# Nanobody variants against a Lactobacillus AraC-like ligand binding domain protein

Target sequence: MLVDYPAGKRRQGGQADDYLITAISFLEDNFTDPACTISELCQQLGLSRSYIYNLFRNKTERSPQQFLTQLRMDQAKELLASSDLTVQAIAHSVGYNDSFTFSKAFKRYQGLSPKSWRQIKNDGN

Starting nanobody sequence: EVQLVESGGGLVQPGGSLRLSCAASGFTFHPHHYIGWVRRAPGKGEELVARIYLLQGDTSYADSVKGRFTISADISKNTAYLQMNSLRVEDTAVYYCAKLIIRQRSGEYFAAHWGQGTLVTVSS

The predicted pose of the binder on its target:
Amino acid sequence: MLVDYPAGKRRQGGQADDYLITAISFLEDNFTDPACTISELCQQLGLSRSYIYNLFRNKTERSPQQFLTQLRMDQAKELLASSDLTVQAIAHSVGYNDSFTFSKAFKRYQGLSPKSWRQIKNDGN
Amino acid sequence: EVQLVESGGGLVQPGGSLRLSCAASGFTFHPHHYIGWVRRAPGKGEELVARIYLLQGDTSYADSVKGRFTISADISKNTAYLQMNSLRVEDTAVYYCAKLIIRQRSGEYFAAHWGQGTLVTVSS
């Protein structure tokens, strides 16, 4: 990794770092679209699935799918805590076509259903 | 275009205080972001002095600054801050604001975007 701080220059990285930054930016820009998948990421970058998997594992200690799920679930947690949106509306807004699929994924991620999570956050005040 | 712009650096005497600001443009702070302050002094490598995870407000500090520095963010202003108290000569460095990717287990970081830096000089 090349490092150059002075004179306002960005810190330079190797080609793998540039690919990771581009991949993360793609997921961050598109995670609310259900068509945003790891397959689409690989196609957009012109990189194999195994290369993308290893890139994410080595640099973030998460798979690319785990990273995408984190983006969606962290946004969902914020919406559950800060709004009165229905679970269905939240699921759609974070890239799920189906609220049952979202709720299962959320429970796997957070340990509680979206409704239970919201209730505990509201009561735990 | 993603930009981070630091400000608030300057010359200060030991024991003094400074507040650094980091304004984001070209993107909006989101709950999933980590924002951090990295410093580099002459003849030394980089040091991540503070970071914040915006969703929960979880903060982490280097041992060298714990109890003296406080990181915060105002999401509505797209701005992060570093309050630096009880400054010492060894805090002299260029301070960079960065959007970070954190390795979950080790806490090691990778800076996705950097600011241009702001110089802090602590001297009598």
């Amino acid at each position: 990794m090349l490092v150059d701080y002075p004179a306002g220059k960005r810190r330079q990285g190797g080609q793998a770092d540039d690919y990771l930054i581009t991949a993360i930016s793609f997921l961050e820009d598109n995670f609310t679209d259900p068509a945003c998948t790891i397959s689409e990421l690989c196609q957009q970058l012109g990189l194999s699935r195994s290369y993308i998997y290893n890139l994410f594992r080595n640099k973030t200690e998460r798979s690319p799918q785990q990273f995408l799920t984190q983006l969606r679930m962290d946004q969902a947690k914020e919406l559950l805590a800060s709004s009165d949106l229905t679970v269905q509306a939240i699921a759609h807004s974070v890239g799920y076509n189906d609220s049952f699929t979202f709720s299962k994924a959320f429970k796997r991620y957070q340990g509680l259903s979206p409704k239970s999570w919201r209730q505990i956050k509201n009561d735990g005040n | 275009e993603v930009q981070l712009v630091e400000s608030g650096g300057g010359l200060v005497q030991p024991g003094g205080s400074l507040r650094l600001s980091c304004a984001a443009s070209g993107f909006t702070f989101h709950p999933h972001h980590y924002i951090g302050w990295v410093r580099r002094a002459p003849g030394k490598g980089e040091e991540l002095v503070a970071r914040i995870y915006l969703l929960q407000g979880d903060t982490s500090y280097a041992d060298s600054v714990k109890g003296r520095f406080t990181i915060s963010a105002d999401i509505s202003k797209n701005t992060a801050y570093l309050q630096m108290n009880s400054l010492r000569v060894e805090d002299t460095a260029v301070y960079y604001c960065a959007k970070l990717i954190i390795r979950q287990r080790s806490g090691e970081y990778f800076a996705a975007h950097w600011g241009q830096g702001t110089l802090v000089t602590v001297s009598s």

The site lay on the target's helices, the loop holding E61 and R62, and the N-terminal segment. The starting nanobody's CDR3 contacted target L20, I24, E28 and the region from N58 to R62. CDR1 and CDR2 met the target helix around L71 to E78, and the framework rested against target Y5 and R11.

All structures and changes in binding described here came from computation, not experiment. Numbering runs sequentially along each chain rather than following an antibody scheme.

## Design 1: position 101

Changing I to V at position 101 decreased predicted affinity, and the starting nanobody remained the parent sequence. This CDR3 isoleucine had packed against target I24. The shorter valine may have filled that hydrophobic spot less well, although the variant could not be placed reliably.

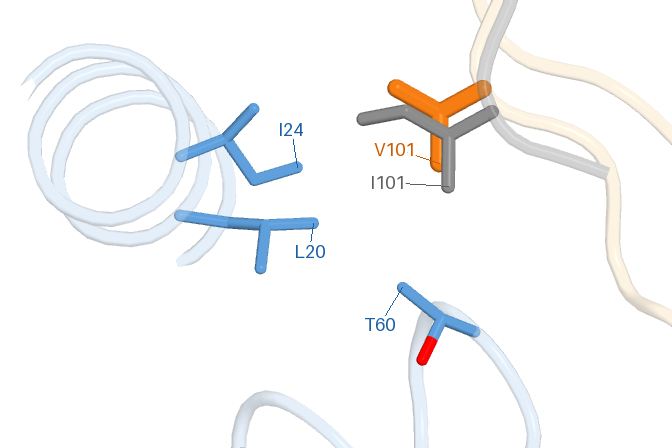
I to V at position 101, with the old side chain gray, the new one orange and target L20, I24 and T60 blue. Dashes in these pictures mark polar contacts in a single prediction; the discussion ignores those that don't recur across predictions.

## Design 2: positions 103 and 105

Together, R to F at position 103 and R to P at position 105 were predicted to diminish binding, and neither was kept. In CDR3, R103 had formed a salt bridge with target E61, and R105 a backbone hydrogen bond to it. Phenylalanine removes a charge and proline constrains the backbone, but with no dependable pose, either could have been responsible.

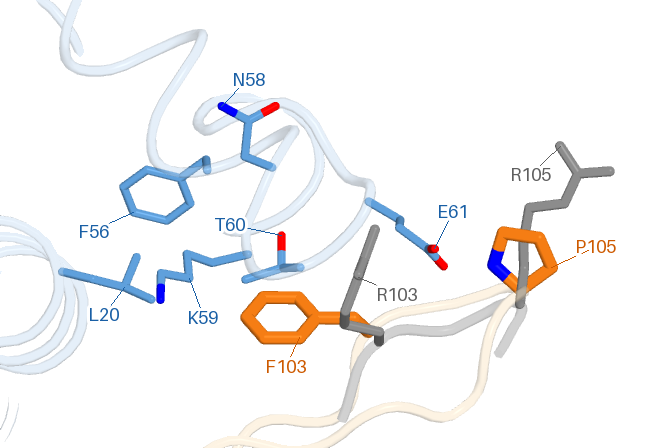
R to F at position 103 and R to P at position 105, laid onto the parent's pose near target N58, K59, T60 and E61.

## Design 3: position 103

Predicted affinity decreased with R to I at position 103, so the parent sequence stood. Besides its salt bridge, the arginine had hydrogen-bonded to the backbone of target N58 and lain against K59. Isoleucine's side chain can make neither polar interaction, a plausible cause, though the variant's placement was uncertain.

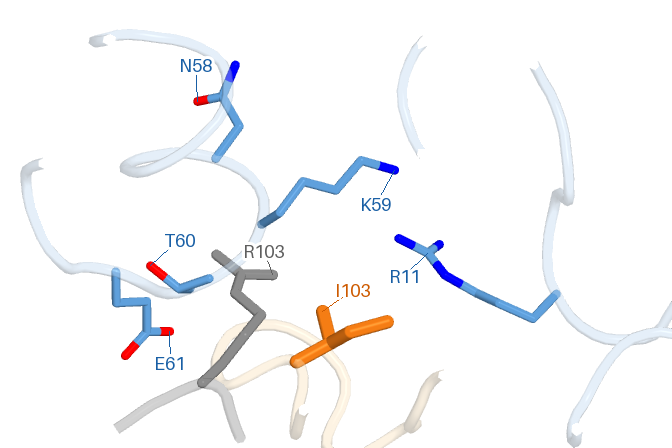
R to I at position 103, with target R11, N58, K59, T60 and E61.

## Design 4: positions 99 and 103

Combining K to R at position 99 with R to Y at position 103 greatly decreased predicted affinity, and both were dropped. The original CDR3 residues had formed salt bridges with target E28 and E61, respectively. Tyrosine lacks the charge, while arginine keeps it in a bulkier group. No trustworthy pose emerged, and the effects could not be separated.

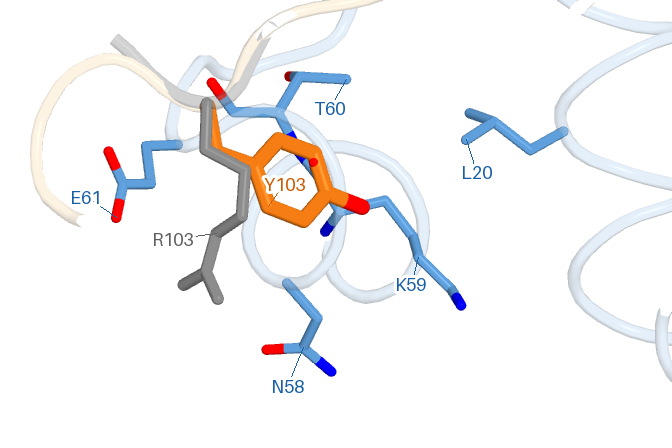
R to Y at position 103, overlaid on the parent's pose beside target N58, K59, T60 and E61.

## Design 5: positions 33 and 113

H to R at position 33 and H to I at position 113 were jointly predicted to diminish binding and were discarded. H33 in CDR1 had only grazed target E28, as had H113 in CDR3 with target I21 and S25. Such faint contacts did not explain the loss, and the new geometry was unresolved.

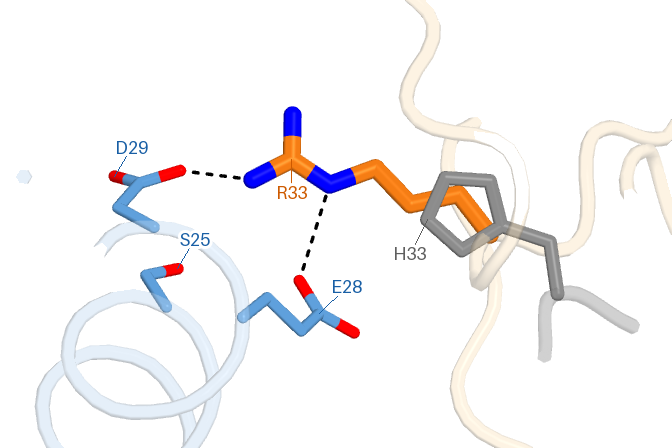
H to R at position 33, near target S25, E28 and D29.

## Design 6: position 105

Changing R to N at position 105 increased predicted affinity, and this variant became the parent sequence. Like arginine, the asparagine in CDR3 lay against target E61 and made a backbone hydrogen bond to it, so those contacts did not require a positive side chain. The pose shifted, but the unchanged local contacts left the gain unexplained.

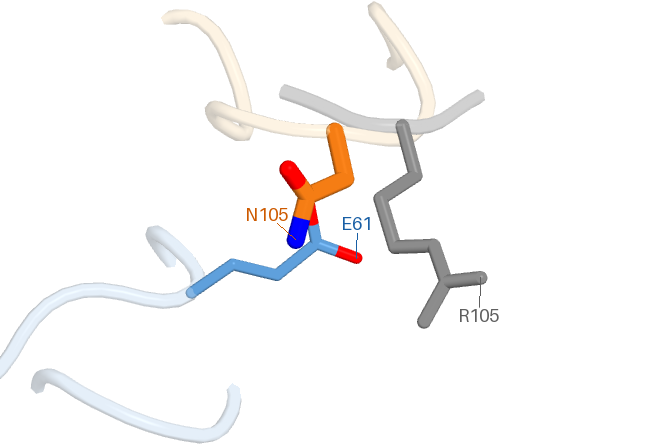
R to N at position 105 beside target E61, with the old binder laid onto the new pose.

## Design 7: positions 30 and 102

H to G at position 30 with I to R at position 102 was predicted to boost binding greatly, and both entered the parent sequence. In CDR1, H30 had rested on target F31 and Q75, whereas glycine made no consistent contact. In CDR3, position 102 kept its backbone hydrogen bond to target R62.

The nanobody shifted again. Framework E46 gained packing against target Y5, and L48 against target M1 and V3. Meanwhile, binder Q104 lost its backbone hydrogen bond to target E61, and F110 left target L20. The benefit may have come from this reseating, but neither mutation could be credited alone.

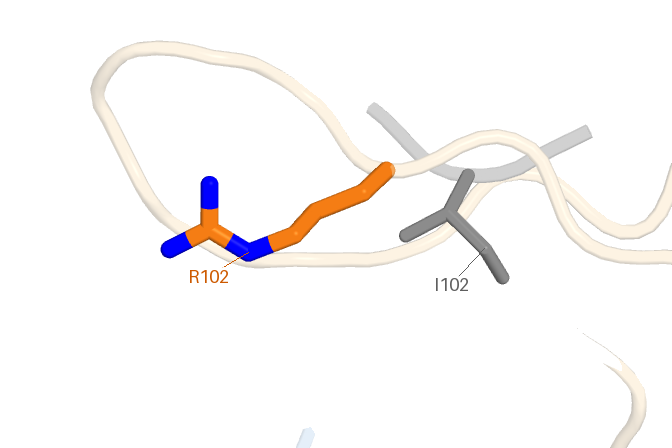
I to R at position 102, with no target residue close enough to be drawn.

## Design 8: positions 100 and 103

With L to D at position 100 and R to K at position 103, predicted affinity decreased sharply, leaving the parent sequence unchanged. In CDR3, L100 had scarcely reached target V3, while R103 had formed salt bridges with target D4 and E61. Lysine may not reproduce arginine's spread of polar contacts, and aspartate may be costly in place of a hydrophobic residue. No reliable pose supported either idea.

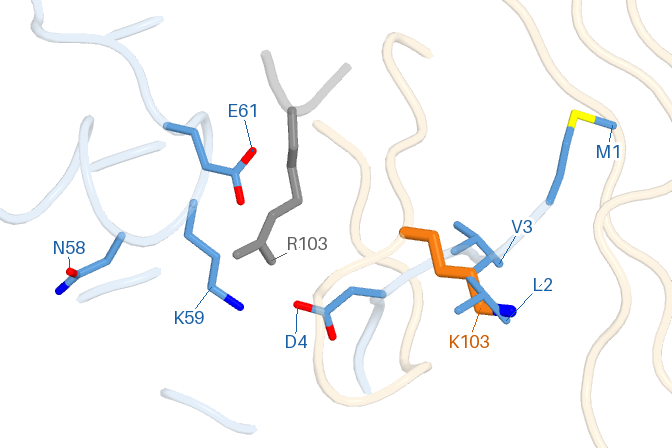
R to K at position 103, superimposed on the parent's pose near target D4, N58, K59 and E61.

## Design 9: position 101

I to L at position 101 was predicted to diminish binding greatly and was not retained. Isoleucine had contacted target I24, T60 and F67, but leucine missed T60. Binder L48, R103 and E108 also lost packing against target V3, T60 and L2, respectively. Since the two side chains are isomers, shape appeared to matter beyond hydrophobicity.

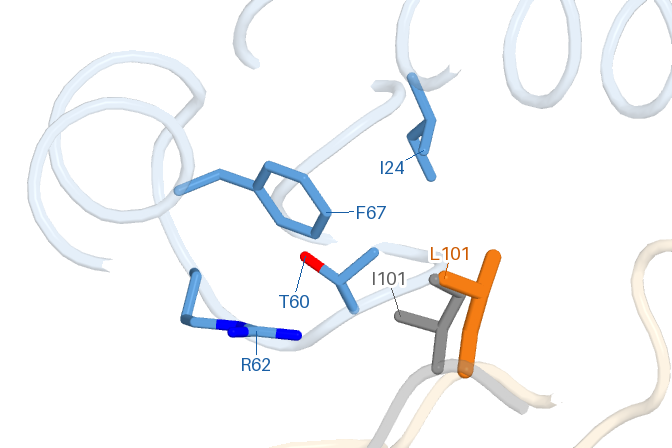
I to L at position 101, among target I24, T60, R62 and F67.

## Design 10: position 32

Changing H to N at position 32 left predicted affinity essentially unchanged, so histidine stayed. It had packed against target E28, L71 and D74, whereas asparagine contacted target F31 and L71 and hydrogen-bonded to the L71 backbone. Elsewhere in CDR1, H33 gained a hydrogen bond to target E28, while P31 lost contact with target D74, Q75 and E78. These changes may have cancelled out.

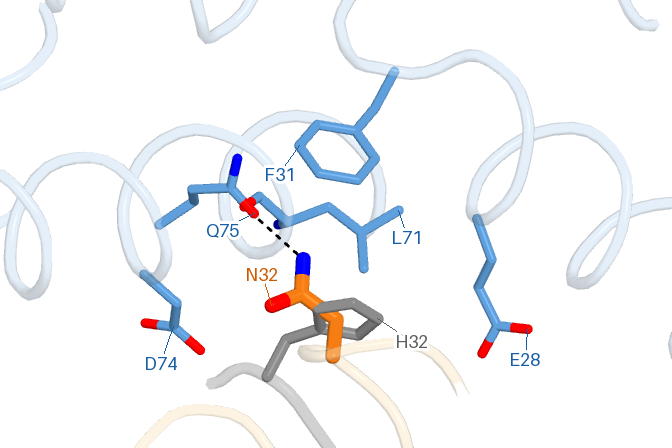
H to N at position 32, with target E28, F31, L71, D74 and Q75.

## Design 11: position 110

F to Y at position 110 decreased predicted affinity and was set aside. This CDR3 ring exchanged target I21 and K59 for D4, Y5, P6 and L20. Binder E46 gained a salt bridge with target R10, but I101 lost target F67. The added hydroxyl may have favored a ring position that disturbed the hydrophobic packing.

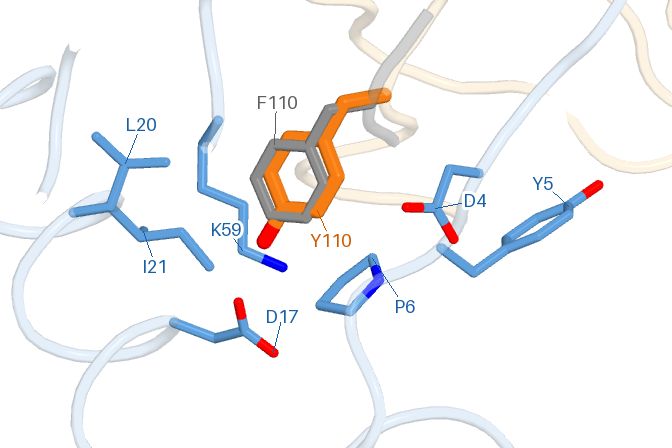
F to Y at position 110, with target D4, Y5, P6, L20, I21 and K59.

## Design 12: position 55

L to D at position 55 brought a large decrease in predicted affinity, and leucine was kept. This CDR2 residue had lain against target K77 and E78. Aspartate formed a salt bridge with K77 but sat close to target D74 and E78, where repulsion and lost packing probably outweighed it.

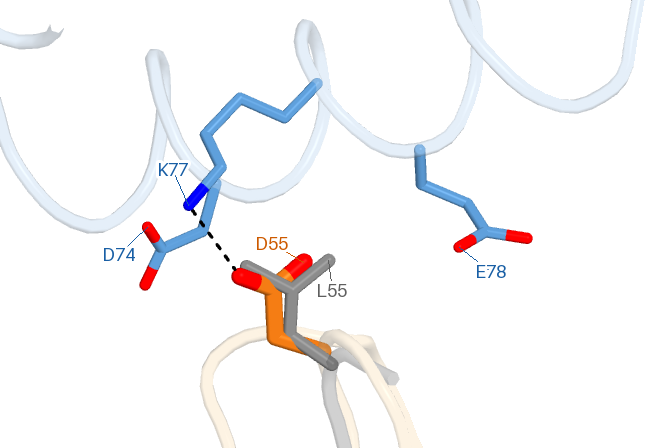
L to D at position 55, beside target D74, K77 and E78.

## Design 13: position 101

I to M at position 101 was predicted to diminish binding severely, and the parent sequence held. The variant had no well-defined placement. The longer, more flexible methionine presumably matched target I24, T60 and F67 less well than the compact, beta-branched isoleucine.

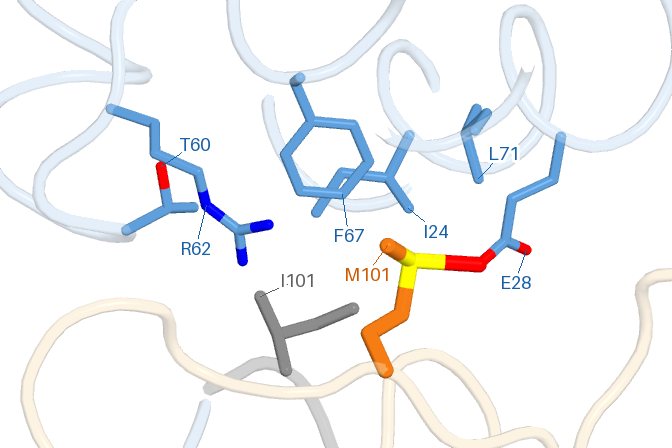
I to M at position 101, with target I24, T60, F67 and L71.

## Design 14: positions 32 and 56

H to Q at position 32 and Q to N at position 56 together increased predicted affinity, and both joined the parent sequence. Q32 kept packing against target E28 and L71, traded D74 for F31 and hydrogen-bonded to the E28 backbone. In CDR2, position 56 went from brushing target K121 to brushing E78.

Binder L55 gained target Q75 and F110 gained target T60, while P31 lost target D74, Q75 and E78. The new hydrogen bond may have helped, but neither mutation was tested alone.

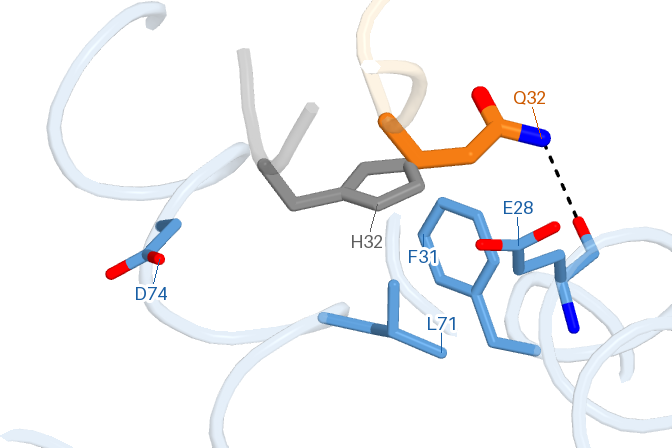
H to Q at position 32, with target E28, F31, L71 and D74.

## Design 15: positions 99 and 112

Pairing K to H at position 99 with A to F at position 112 decreased predicted affinity steeply, and neither was carried forward. Histidine, mostly neutral, would be a poor substitute in the salt bridge to target E28. Phenylalanine might crowd target I21, where the CDR3 alanine had sat. Without a credible pose, both explanations remained tentative.

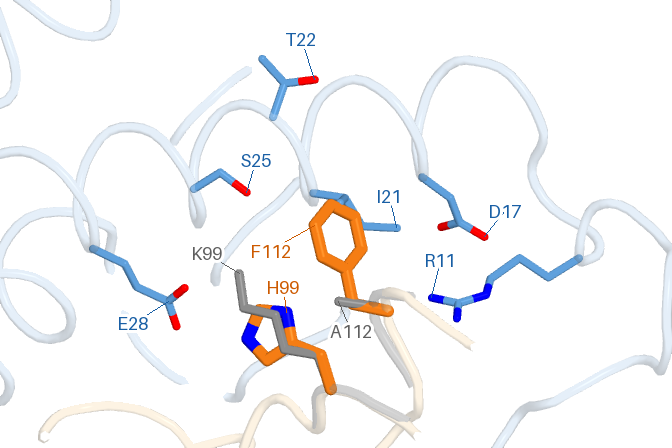
K to H at position 99 and A to F at position 112, laid onto the parent's pose near target I21, S25 and E28.

## Design 16: positions 55 and 111

L to E at position 55 with A to S at position 111 was predicted to diminish binding greatly, and both were rejected. L55 had contacted target D74, Q75 and E78. A111 in CDR3 had packed against target Y5 and made a backbone hydrogen bond to R11. Repulsion at position 55 would fit design 12, but the pose was uncertain and serine may have contributed.

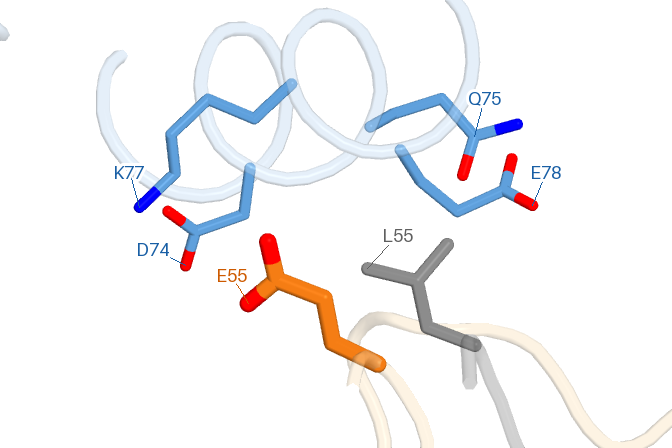
L to E at position 55, with target D74, Q75, K77 and E78.

## The best design and what the predictions favored

Design 14 ranked highest, with predicted affinity far above the start. It carried G30, Q32, N56, R102 and N105, and its interface was modelled with confidence.

Final sequence: EVQLVESGGGLVQPGGSLRLSCAASGFTFGPQHYIGWVRRAPGKGEELVARIYLLNGDTSYADSVKGRFTISADISKNTAYLQMNSLRVEDTAVYYCAKLIRRQNSGEYFAAHWGQGTLVTVSS

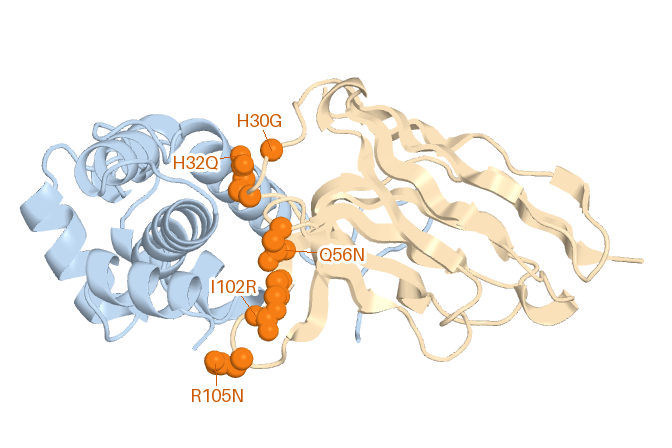
The final complex, with the target pale blue, the binder pale orange and side chains that differ from the start as orange spheres.

The predictions favored an interface carried mainly by CDR3. They preferred isoleucine at position 101 against target I24 and F67, and arginine at 103 beside target E61. Lysine at 99 paired with target E28, although it was never changed alone. Asparagine outperformed arginine at 105, and phenylalanine outperformed tyrosine at 110.

Around that core, the best design placed polar Q32 by the backbone of target E28, uncharged L55 against target D74 and E78, and framework residues along the target's N-terminal segment. G30 with R102, and Q32 with N56, were supported only as pairs. The predictions argued against reshaping position 101 even conservatively, disturbing the salt bridges at 99 and 103, or placing an acidic side chain at 55.